The target is a ferrous iron transporter FeoA-like domain-containing protein from unclassified Acidobacteriota.

Target sequence: MEPQPDENRQGSEAGIRLVQLGRGDRGRMAAAELERDECQLLHALGLTDRCLLKVCKQGDPCIVQVRATRIGISQRLAERILVVPAESE

Starting nanobody, numbered sequentially along the chain: QVQLQESGGGLVQAGGSLRLSCAASGRISSNPNFAWFRQTPGKEREFVAAISSRGGLTLYADSVKGRLTISRGNAKNTVSLQMNVLKPDDTAVYYCAAIQDVRGRIHDYWGQGTQVTVSS

In silico complex, binder last:
Amino acid sequence: MEPQPDENRQGSEAGIRLVQLGRGDRGRMAAAELERDECQLLHALGLTDRCLLKVCKQGDPCIVQVRATRIGISQRLAERILVVPAESE
Amino acid sequence: QVQLQESGGGLVQAGGSLRLSCAASGRISSNPNFAWFRQTPGKEREFVAAISSRGGLTLYADSVKGRLTISRGNAKNTVSLQMNVLKPDDTAVYYCAAIQDVRGRIHDYWGQGTQVTVSS
């Protein structure tokens, strides 16, 4: 529950780096510090805003599950992707 | 109006290598994002690899990491998929896809596919 309405973003819900999630953790994609063409590619592959990611394995690469697909994400990329830790849904 | 042509498929022995290429032609902006997918009979089309238009981002399915390499070709609007240490499980039709922004809208275009068969 948020203490005030339009702050919408409290510190605990501010994005953290994908590399900071642990194995088994889930997060919703919030932002990426990437070039425009890179963001467009992620979006075309279904890695859109609020997309649920589950970390299967941290490291280089970081293995994430997006729906039915496991994708290897380099540590460099995982450091530039921001997620909000999330529950299912 | 936008056509993608894959090439380089064929029959190869396990442990071998192939290099797939894809060229996009028609009314396509310079250097679209590219992706490769593959499909075996009876299964859904599976993501394989992708590369951004400027080459700064590459992504791979976990199943192919370390064995397949996507890169942009020397010619404009081309992409390659270098496939090393091939396994029978890599047998599939490989499809090239191009993704581009046209007047603020994202469009994706697909090739007809090229068969890769890996014998044991």

All structures and changes in binding described here are predictions, not measurements.

## Step 1: S52→Y/I99→L

If we introduce S52→Y/I99→L, the model predicts looser binding. In the template, the best design so far, S52 of CDR2 hydrogen-bonds to target D37 and lies against E38, while I99 of CDR3 touches target A44. The mutant has no reliable binding pose. Tyrosine may be too large to replace serine, but either mutation could be responsible. The template stays.

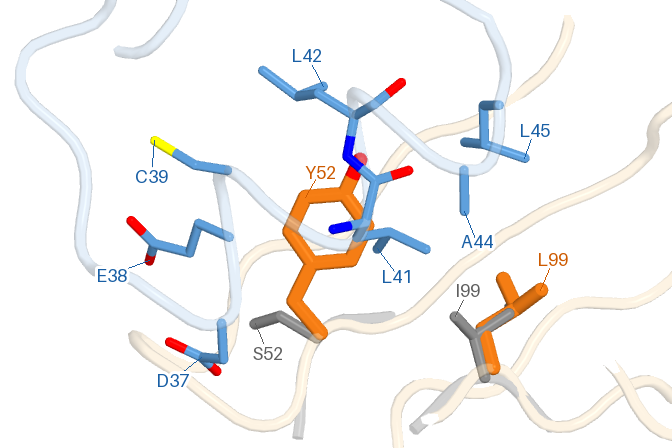
S52→Y/I99→L on the template's pose near target D37, E38 and A44, with old side chains gray, new ones orange and target residues blue. The close-ups each come from a single predicted structure, whose polar contacts are dashed; some don't hold up in repeat predictions, and the text doesn't count them.

## Step 2: A50→L/I99→L

Once A50→L/I99→L is in the sequence, predicted affinity is much lower. A50 of CDR2 rests against target L41, where leucine may not have room. The mutant cannot be placed with confidence, and the accompanying change at 99 obscures the cause. Both are discarded.

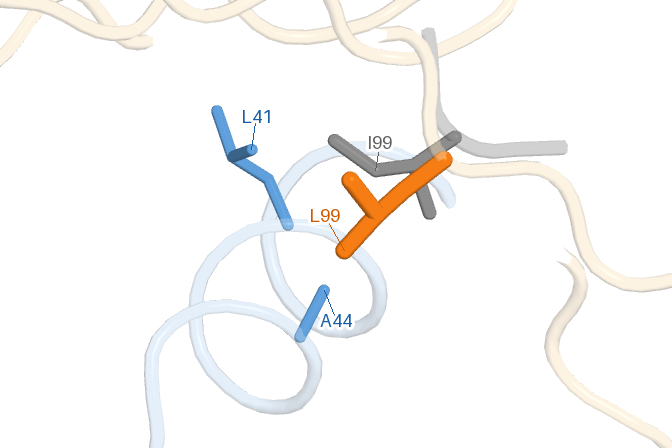
I99→L on the template's pose, beside target L41 and A44.

## Step 3: L57→K/I106→V

Per the model, L57→K/I106→V probably lowers affinity sharply. L57 of CDR2 sits among target E38, L42 and L77, and I106 of CDR3 touches target Q40. No dependable pose emerges. Lysine may bring a charge too near the target's leucines, while valine shortens the reach toward Q40. Neither is kept.

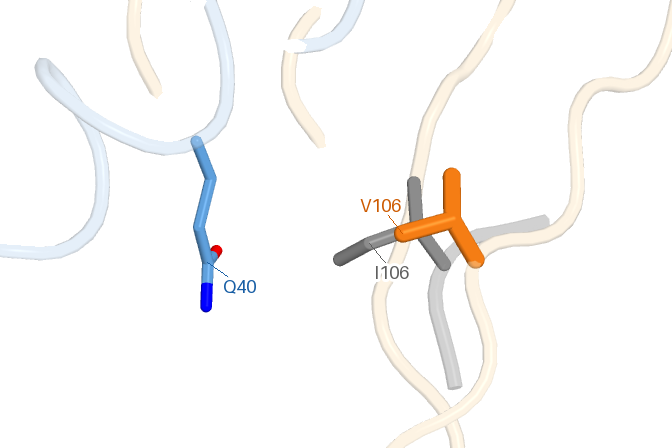
I106→V on the template's pose, beside target Q40.

## Step 4: A50→Y

The A50→Y mutant looks like a large step backward in the prediction. An aromatic ring replaces the methyl group facing target L41, and the pose becomes uncertain. The likely reason is crowding against the target helix, so alanine stays.

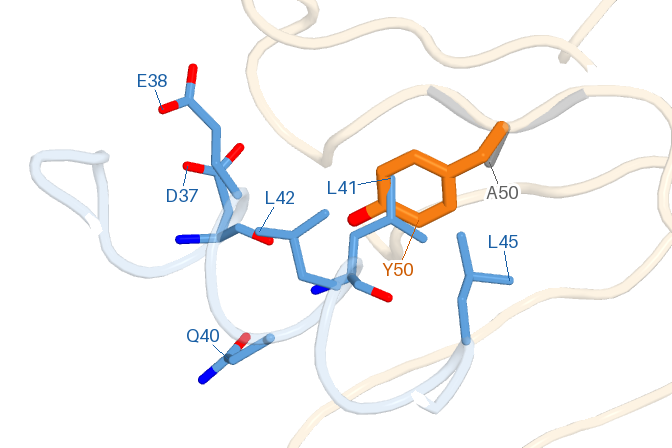
A50→Y on the template's pose, near target L41, L42 and L45.

## Step 5: S53→H/L57→W

With S53→H/L57→W, we can expect much looser binding. S53 of CDR2 hydrogen-bonds to target D37 through both side chain and backbone. Histidine removes its hydroxyl, and tryptophan adds considerable bulk beside target L42 and L77. Either could explain why the model finds no convincing complex, and both are dropped.

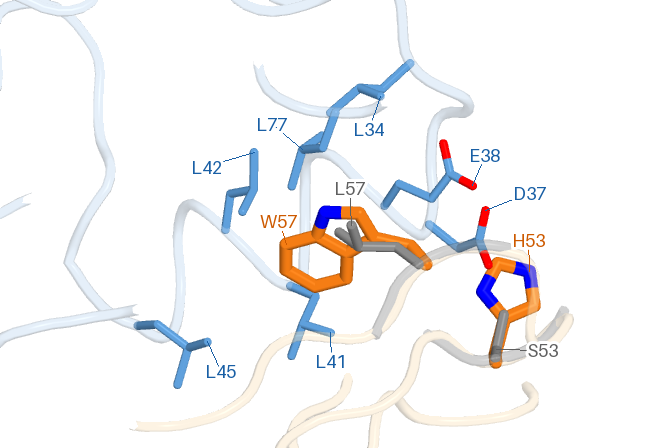
S53→H/L57→W on the template's pose, near target D37, L42 and L77.

## Step 6: L59→F

Once L59→F is in place, computed affinity falls steeply. L59 of CDR2 only grazes a largely nonpolar target surface that includes L42, L45, I71 and L77. Light contact might suggest spare room, yet the mutant has no trustworthy pose. A rigid ring may not fit the gap, and leucine is retained.

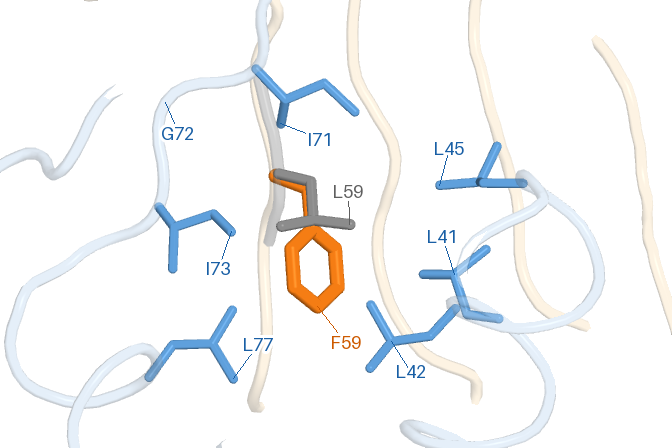
L59→F on the template's pose, near target L42, L45, I71 and L77.

## Step 7: R54→N

According to the model, R54→N probably lowers affinity. R54 of CDR2 lies against target D37 and hydrogen-bonds to it through the backbone. Asparagine could make that bond too, but the pose is left unresolved, suggesting that arginine's length or positive charge matters beside this acidic residue. R54 stays.

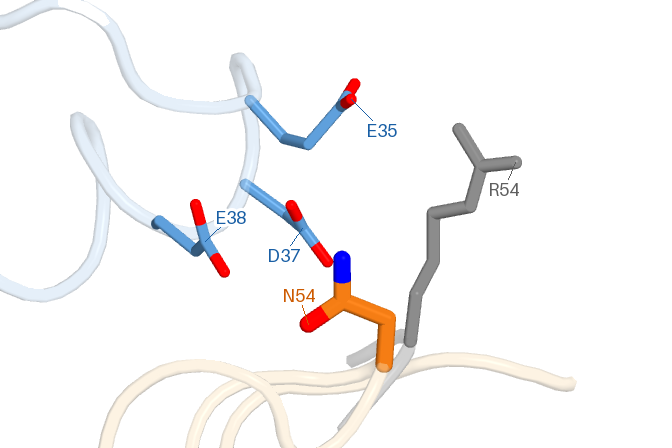
R54→N beside target E35, D37 and E38.

## Step 8: N33→W/I99→W

The N33→W/I99→W mutant looks like a major setback in the model. N33 of CDR1 hydrogen-bonds to the backbone of target D37 and touches L41. Tryptophans here and opposite target A44 may overcrowd the helix face, though no secure pose is available to show which interferes. The template is unchanged.

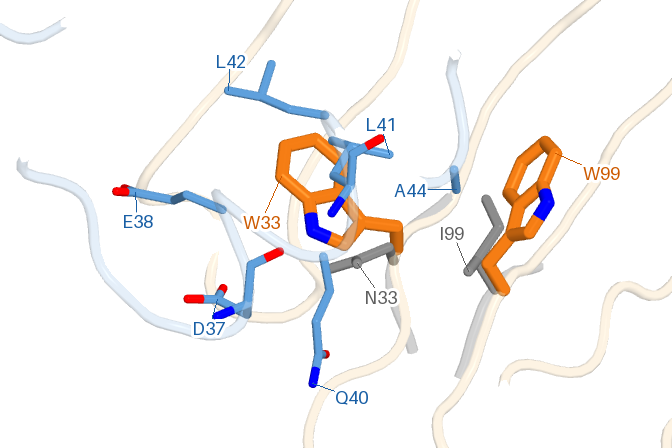
N33→W/I99→W on the template's pose, near target D37, L41 and A44.

## Step 9: A50→S

If we introduce A50→S, predicted binding is far looser. Serine adds only a hydroxyl, yet this mutant also lacks a credible pose. Burying a polar group against target L41 may be costly. Together with the leucine and tyrosine results, this suggests that position 50 needs to be both small and nonpolar, and alanine remains.

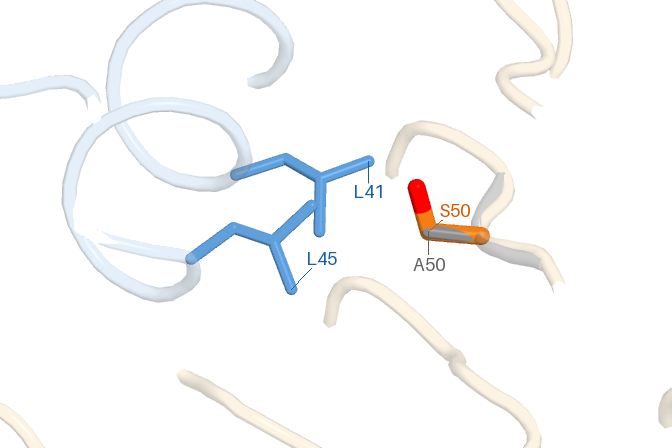
A50→S on the template's pose, beside target L41 and L45.

## Step 10: N33→H

Once N33→H is in the sequence, predicted affinity is much higher. Histidine gives up asparagine's hydrogen bond to the backbone of target D37, but lies against D37, Q40 and L41. A compact, polar ring plausibly suits this mixed surface.

The binder's neighboring residues adjust: S52 and L57 now reach target L41, and I106 moves from target Q40 to H43. I99 loses target A44, and S53 loses its backbone bond to target D37. This mutant becomes the template.

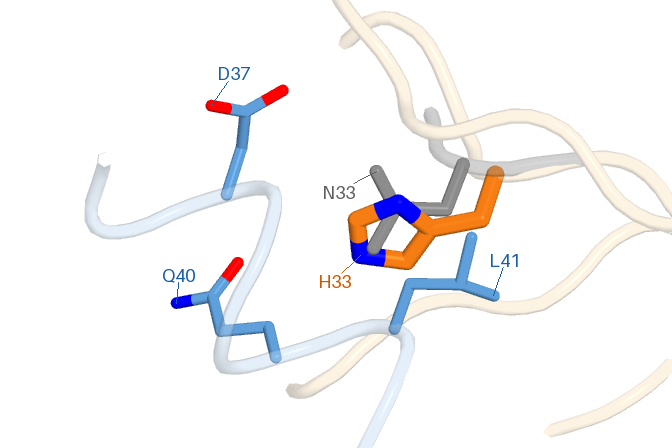
N33→H beside target D37, Q40 and L41.

## Step 11: S52→N/L57→P

Per the model, S52→N/L57→P probably weakens binding greatly. Both CDR2 residues now contact target E38 and L41, and S52 still hydrogen-bonds to D37. Asparagine changes the reach of the polar group, while proline constrains the backbone. The mutant cannot be positioned reliably and is set aside.

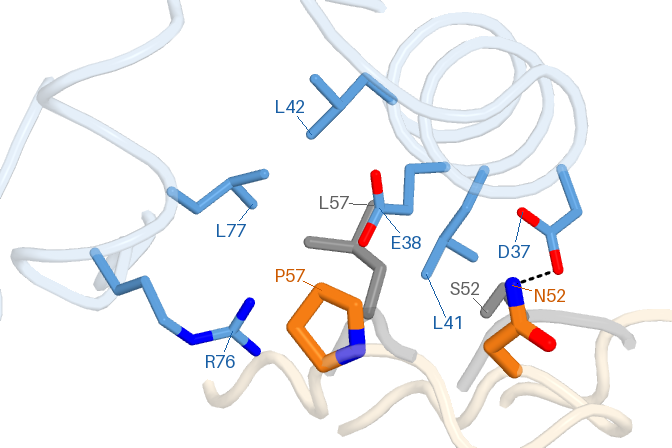
S52→N/L57→P near target D37, E38, L41 and L42.

## Step 12: L57→P

On its own, L57→P looks like a large step backward in the prediction, again without a well-defined pose. Proline is therefore enough to do the damage, and step 11 says little about asparagine at 52. It probably distorts the loop or falls short of target L41, L42 and L77. Leucine stays.

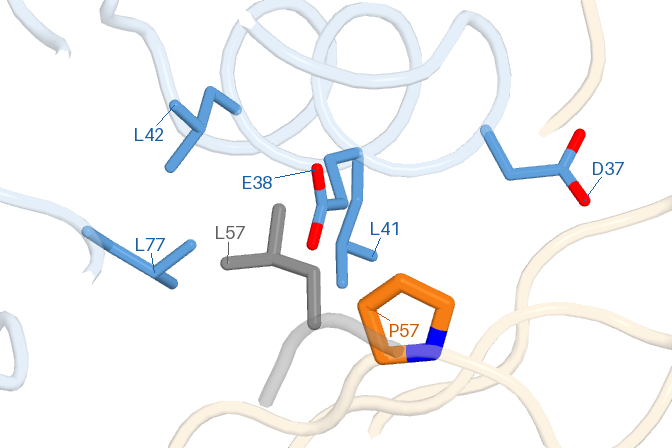
L57→P near target L41, L42 and L77.

## Step 13: Q100→E/D101→F

If we introduce Q100→E/D101→F in CDR3, we can expect tighter binding. D101 touches only target Q40, whereas phenylalanine spreads across Q40, H43 and A44. Elsewhere in the binder, H33 gains a hydrogen bond to target Q40 and I99 regains target A44.

Position 100 has no lasting target contact before or after. The ring's broader coverage is thus the likelier explanation, although neither mutation is tested alone. Both enter the template.

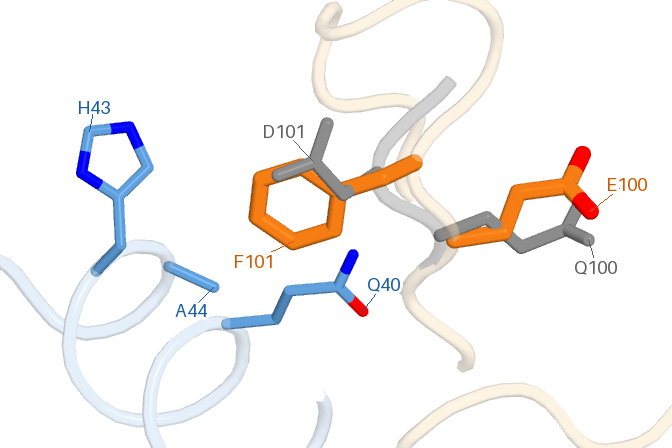
Q100→E/D101→F near target Q40, H43 and A44.

## Step 14: I99→Y/D108→R

Once I99→Y/D108→R is added, computed affinity is higher. Tyrosine keeps isoleucine's contact with target A44, and position 108 of CDR3 makes no persistent contact as either residue. The binder's A50 gains target L45, while S53 loses its remaining hydrogen bond to target D37. These contacts do not clearly explain the gain or assign it to either mutation. Both are carried forward.

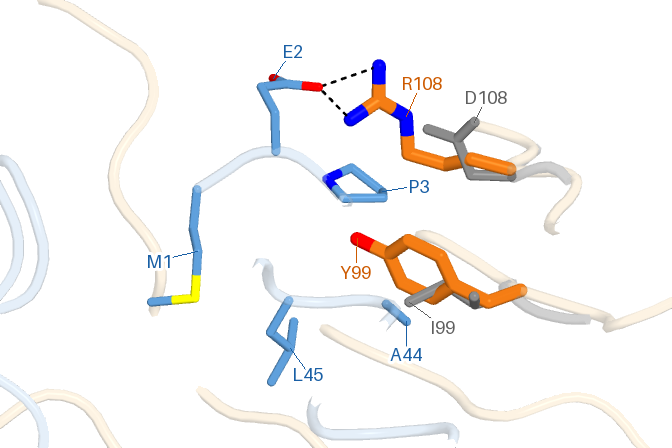
I99→Y/D108→R near target A44 and L45, with the previous binder laid onto the new pose.

## Step 15: L57→F

Per the model, L57→F probably lowers affinity. Phenylalanine touches the same target residues as leucine (E38, L41, L42 and L77), and the binder's S53 recovers its hydrogen bonds to target D37. The contacts alone do not account for the loss. Leucine's branched shape may simply fit better, and it is retained.

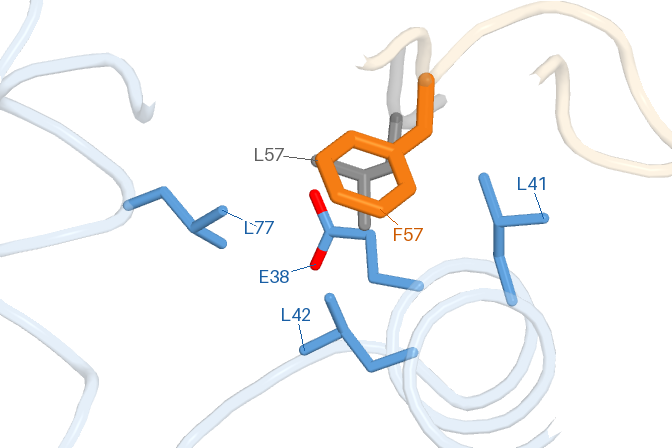
L57→F among target E38, L41, L42 and L77.

## Step 16: H33→N

The H33→N reversion looks like a step backward in the model. Asparagine holds only target L41, losing histidine's contact with D37 and its hydrogen bond and contact with Q40. The binder's A50 also loses target L45. S53 bonds to target D37 again, apparently without compensating, so histidine stays.

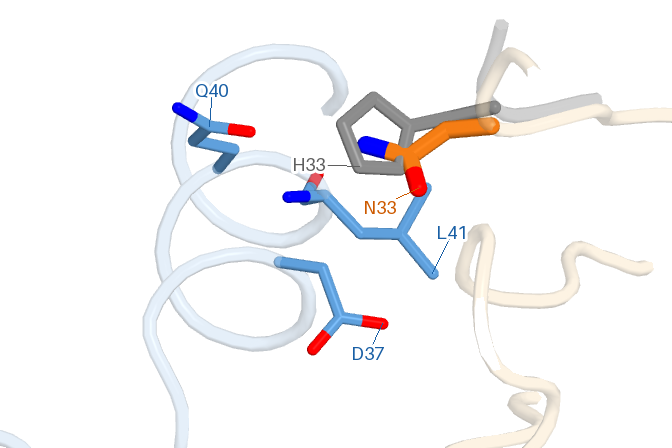
H33→N beside target D37, Q40 and L41.

## Step 17: H33→F

If we introduce H33→F, predicted binding is looser. Phenylalanine touches target Q40, L41 and A44, but leaves D37 and cannot hydrogen-bond to Q40. The binder's A50 again loses target L45, while S53 returns to target D37. A ring alone seems insufficient without histidine's polar nitrogens, and the template stands.

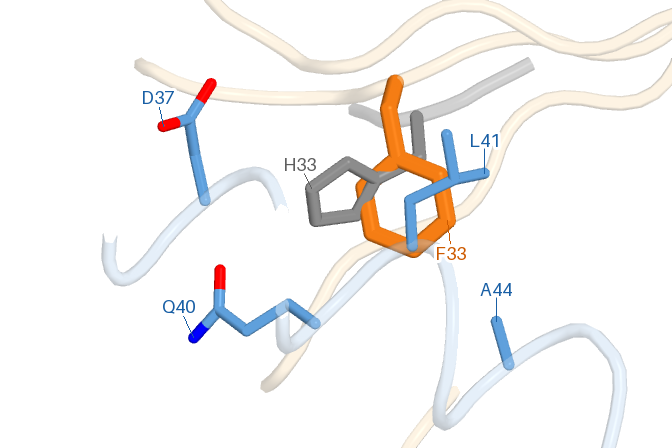
H33→F near target D37, Q40, L41 and A44.

## Step 18: I51→T/Y99→K

Once I51→T/Y99→K is in the sequence, expected affinity is far lower. I51 of CDR2 only brushes target L41, and Y99 rests on target A44. Threonine might unsettle the nanobody's own packing, or lysine might be ill suited to a nonpolar contact. With no firm pose, the cause remains open. Neither is adopted.

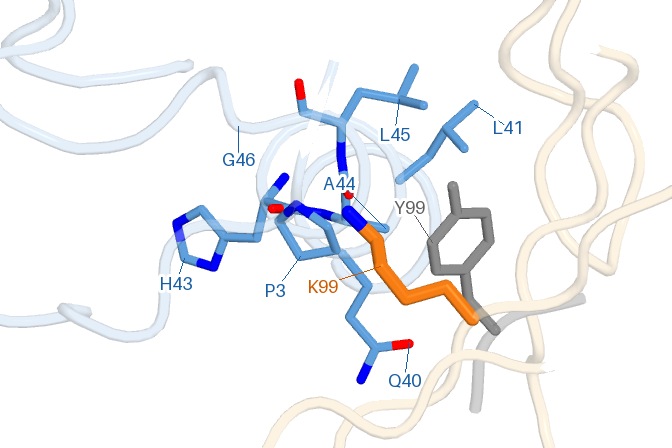
Y99→K on the template's pose, near target H43, A44 and L45.

## Step 19: H33→L

Per the model, H33→L probably lowers affinity substantially. Like phenylalanine, leucine touches target Q40, L41 and A44 but loses D37 and the bond to Q40. CDR2 shifts too: A50 and S52 lose target L41, and L57 loses target L42, although L59 gains target L41 and L45. Lacking both ring and polarity, leucine may seat the binder less well. Histidine stays.

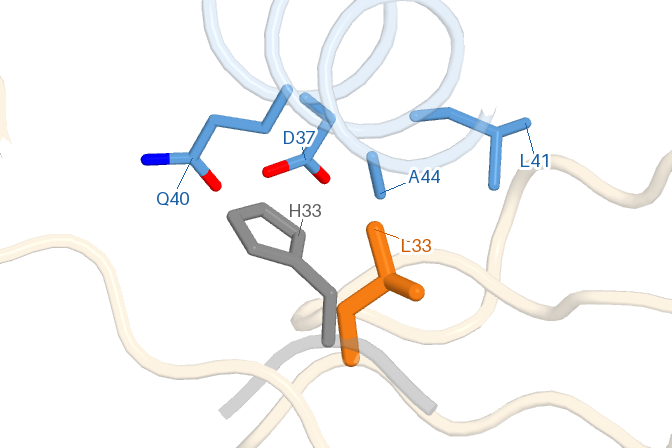
H33→L near target D37, Q40, L41 and A44.

## What this target wants

The best design is the template from step 14, carrying N33→H/I99→Y/Q100→E/D101→F/D108→R. It has a confidently modelled interface and is predicted to bind much better than the starting nanobody.

Final sequence: QVQLQESGGGLVQAGGSLRLSCAASGRISSNPHFAWFRQTPGKEREFVAAISSRGGLTLYADSVKGRLTISRGNAKNTVSLQMNVLKPDDTAVYYCAAYEFVRGRIHRYWGQGTQVTVSS

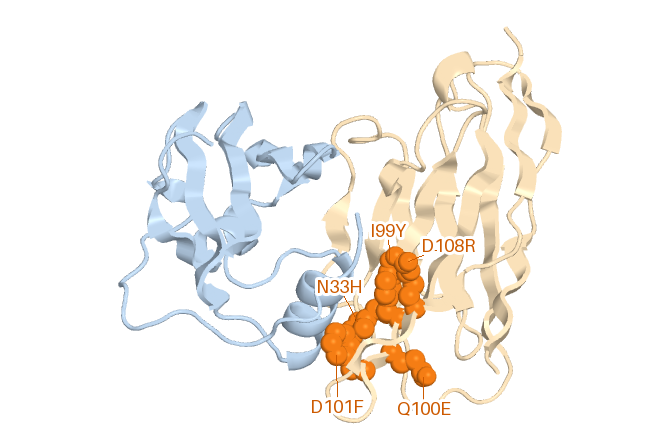
The final complex, with the target pale blue, the binder pale orange and side chains that differ from the start as orange spheres.

The predictions favor a close fit along the target helix from D37 to L45. Binder position 33 does best with a compact, polar ring, histidine, where target D37, Q40 and L41 meet. Position 50 favors small, nonpolar alanine against target L41 and L45, and positions 57 and 59 favor leucine on the adjoining nonpolar surface. S52 and R54 supply hydrogen bonds to target D37, whereas those from S53 appear dispensable.

In CDR3, the favored design lays aromatic Y99 and F101 over target Q40, H43 and A44, though each arrives with a partner mutation that may share the credit. The framework, never varied here, completes the interface: F47 meets target L45, T69 and I71, while Y60 and D62 form backbone hydrogen bonds with target G72 and R70.

The predictions argue against bulk or polarity at 50, proline at 57, phenylalanine at 57 or 59, asparagine in place of R54, and a purely nonpolar side chain at 33.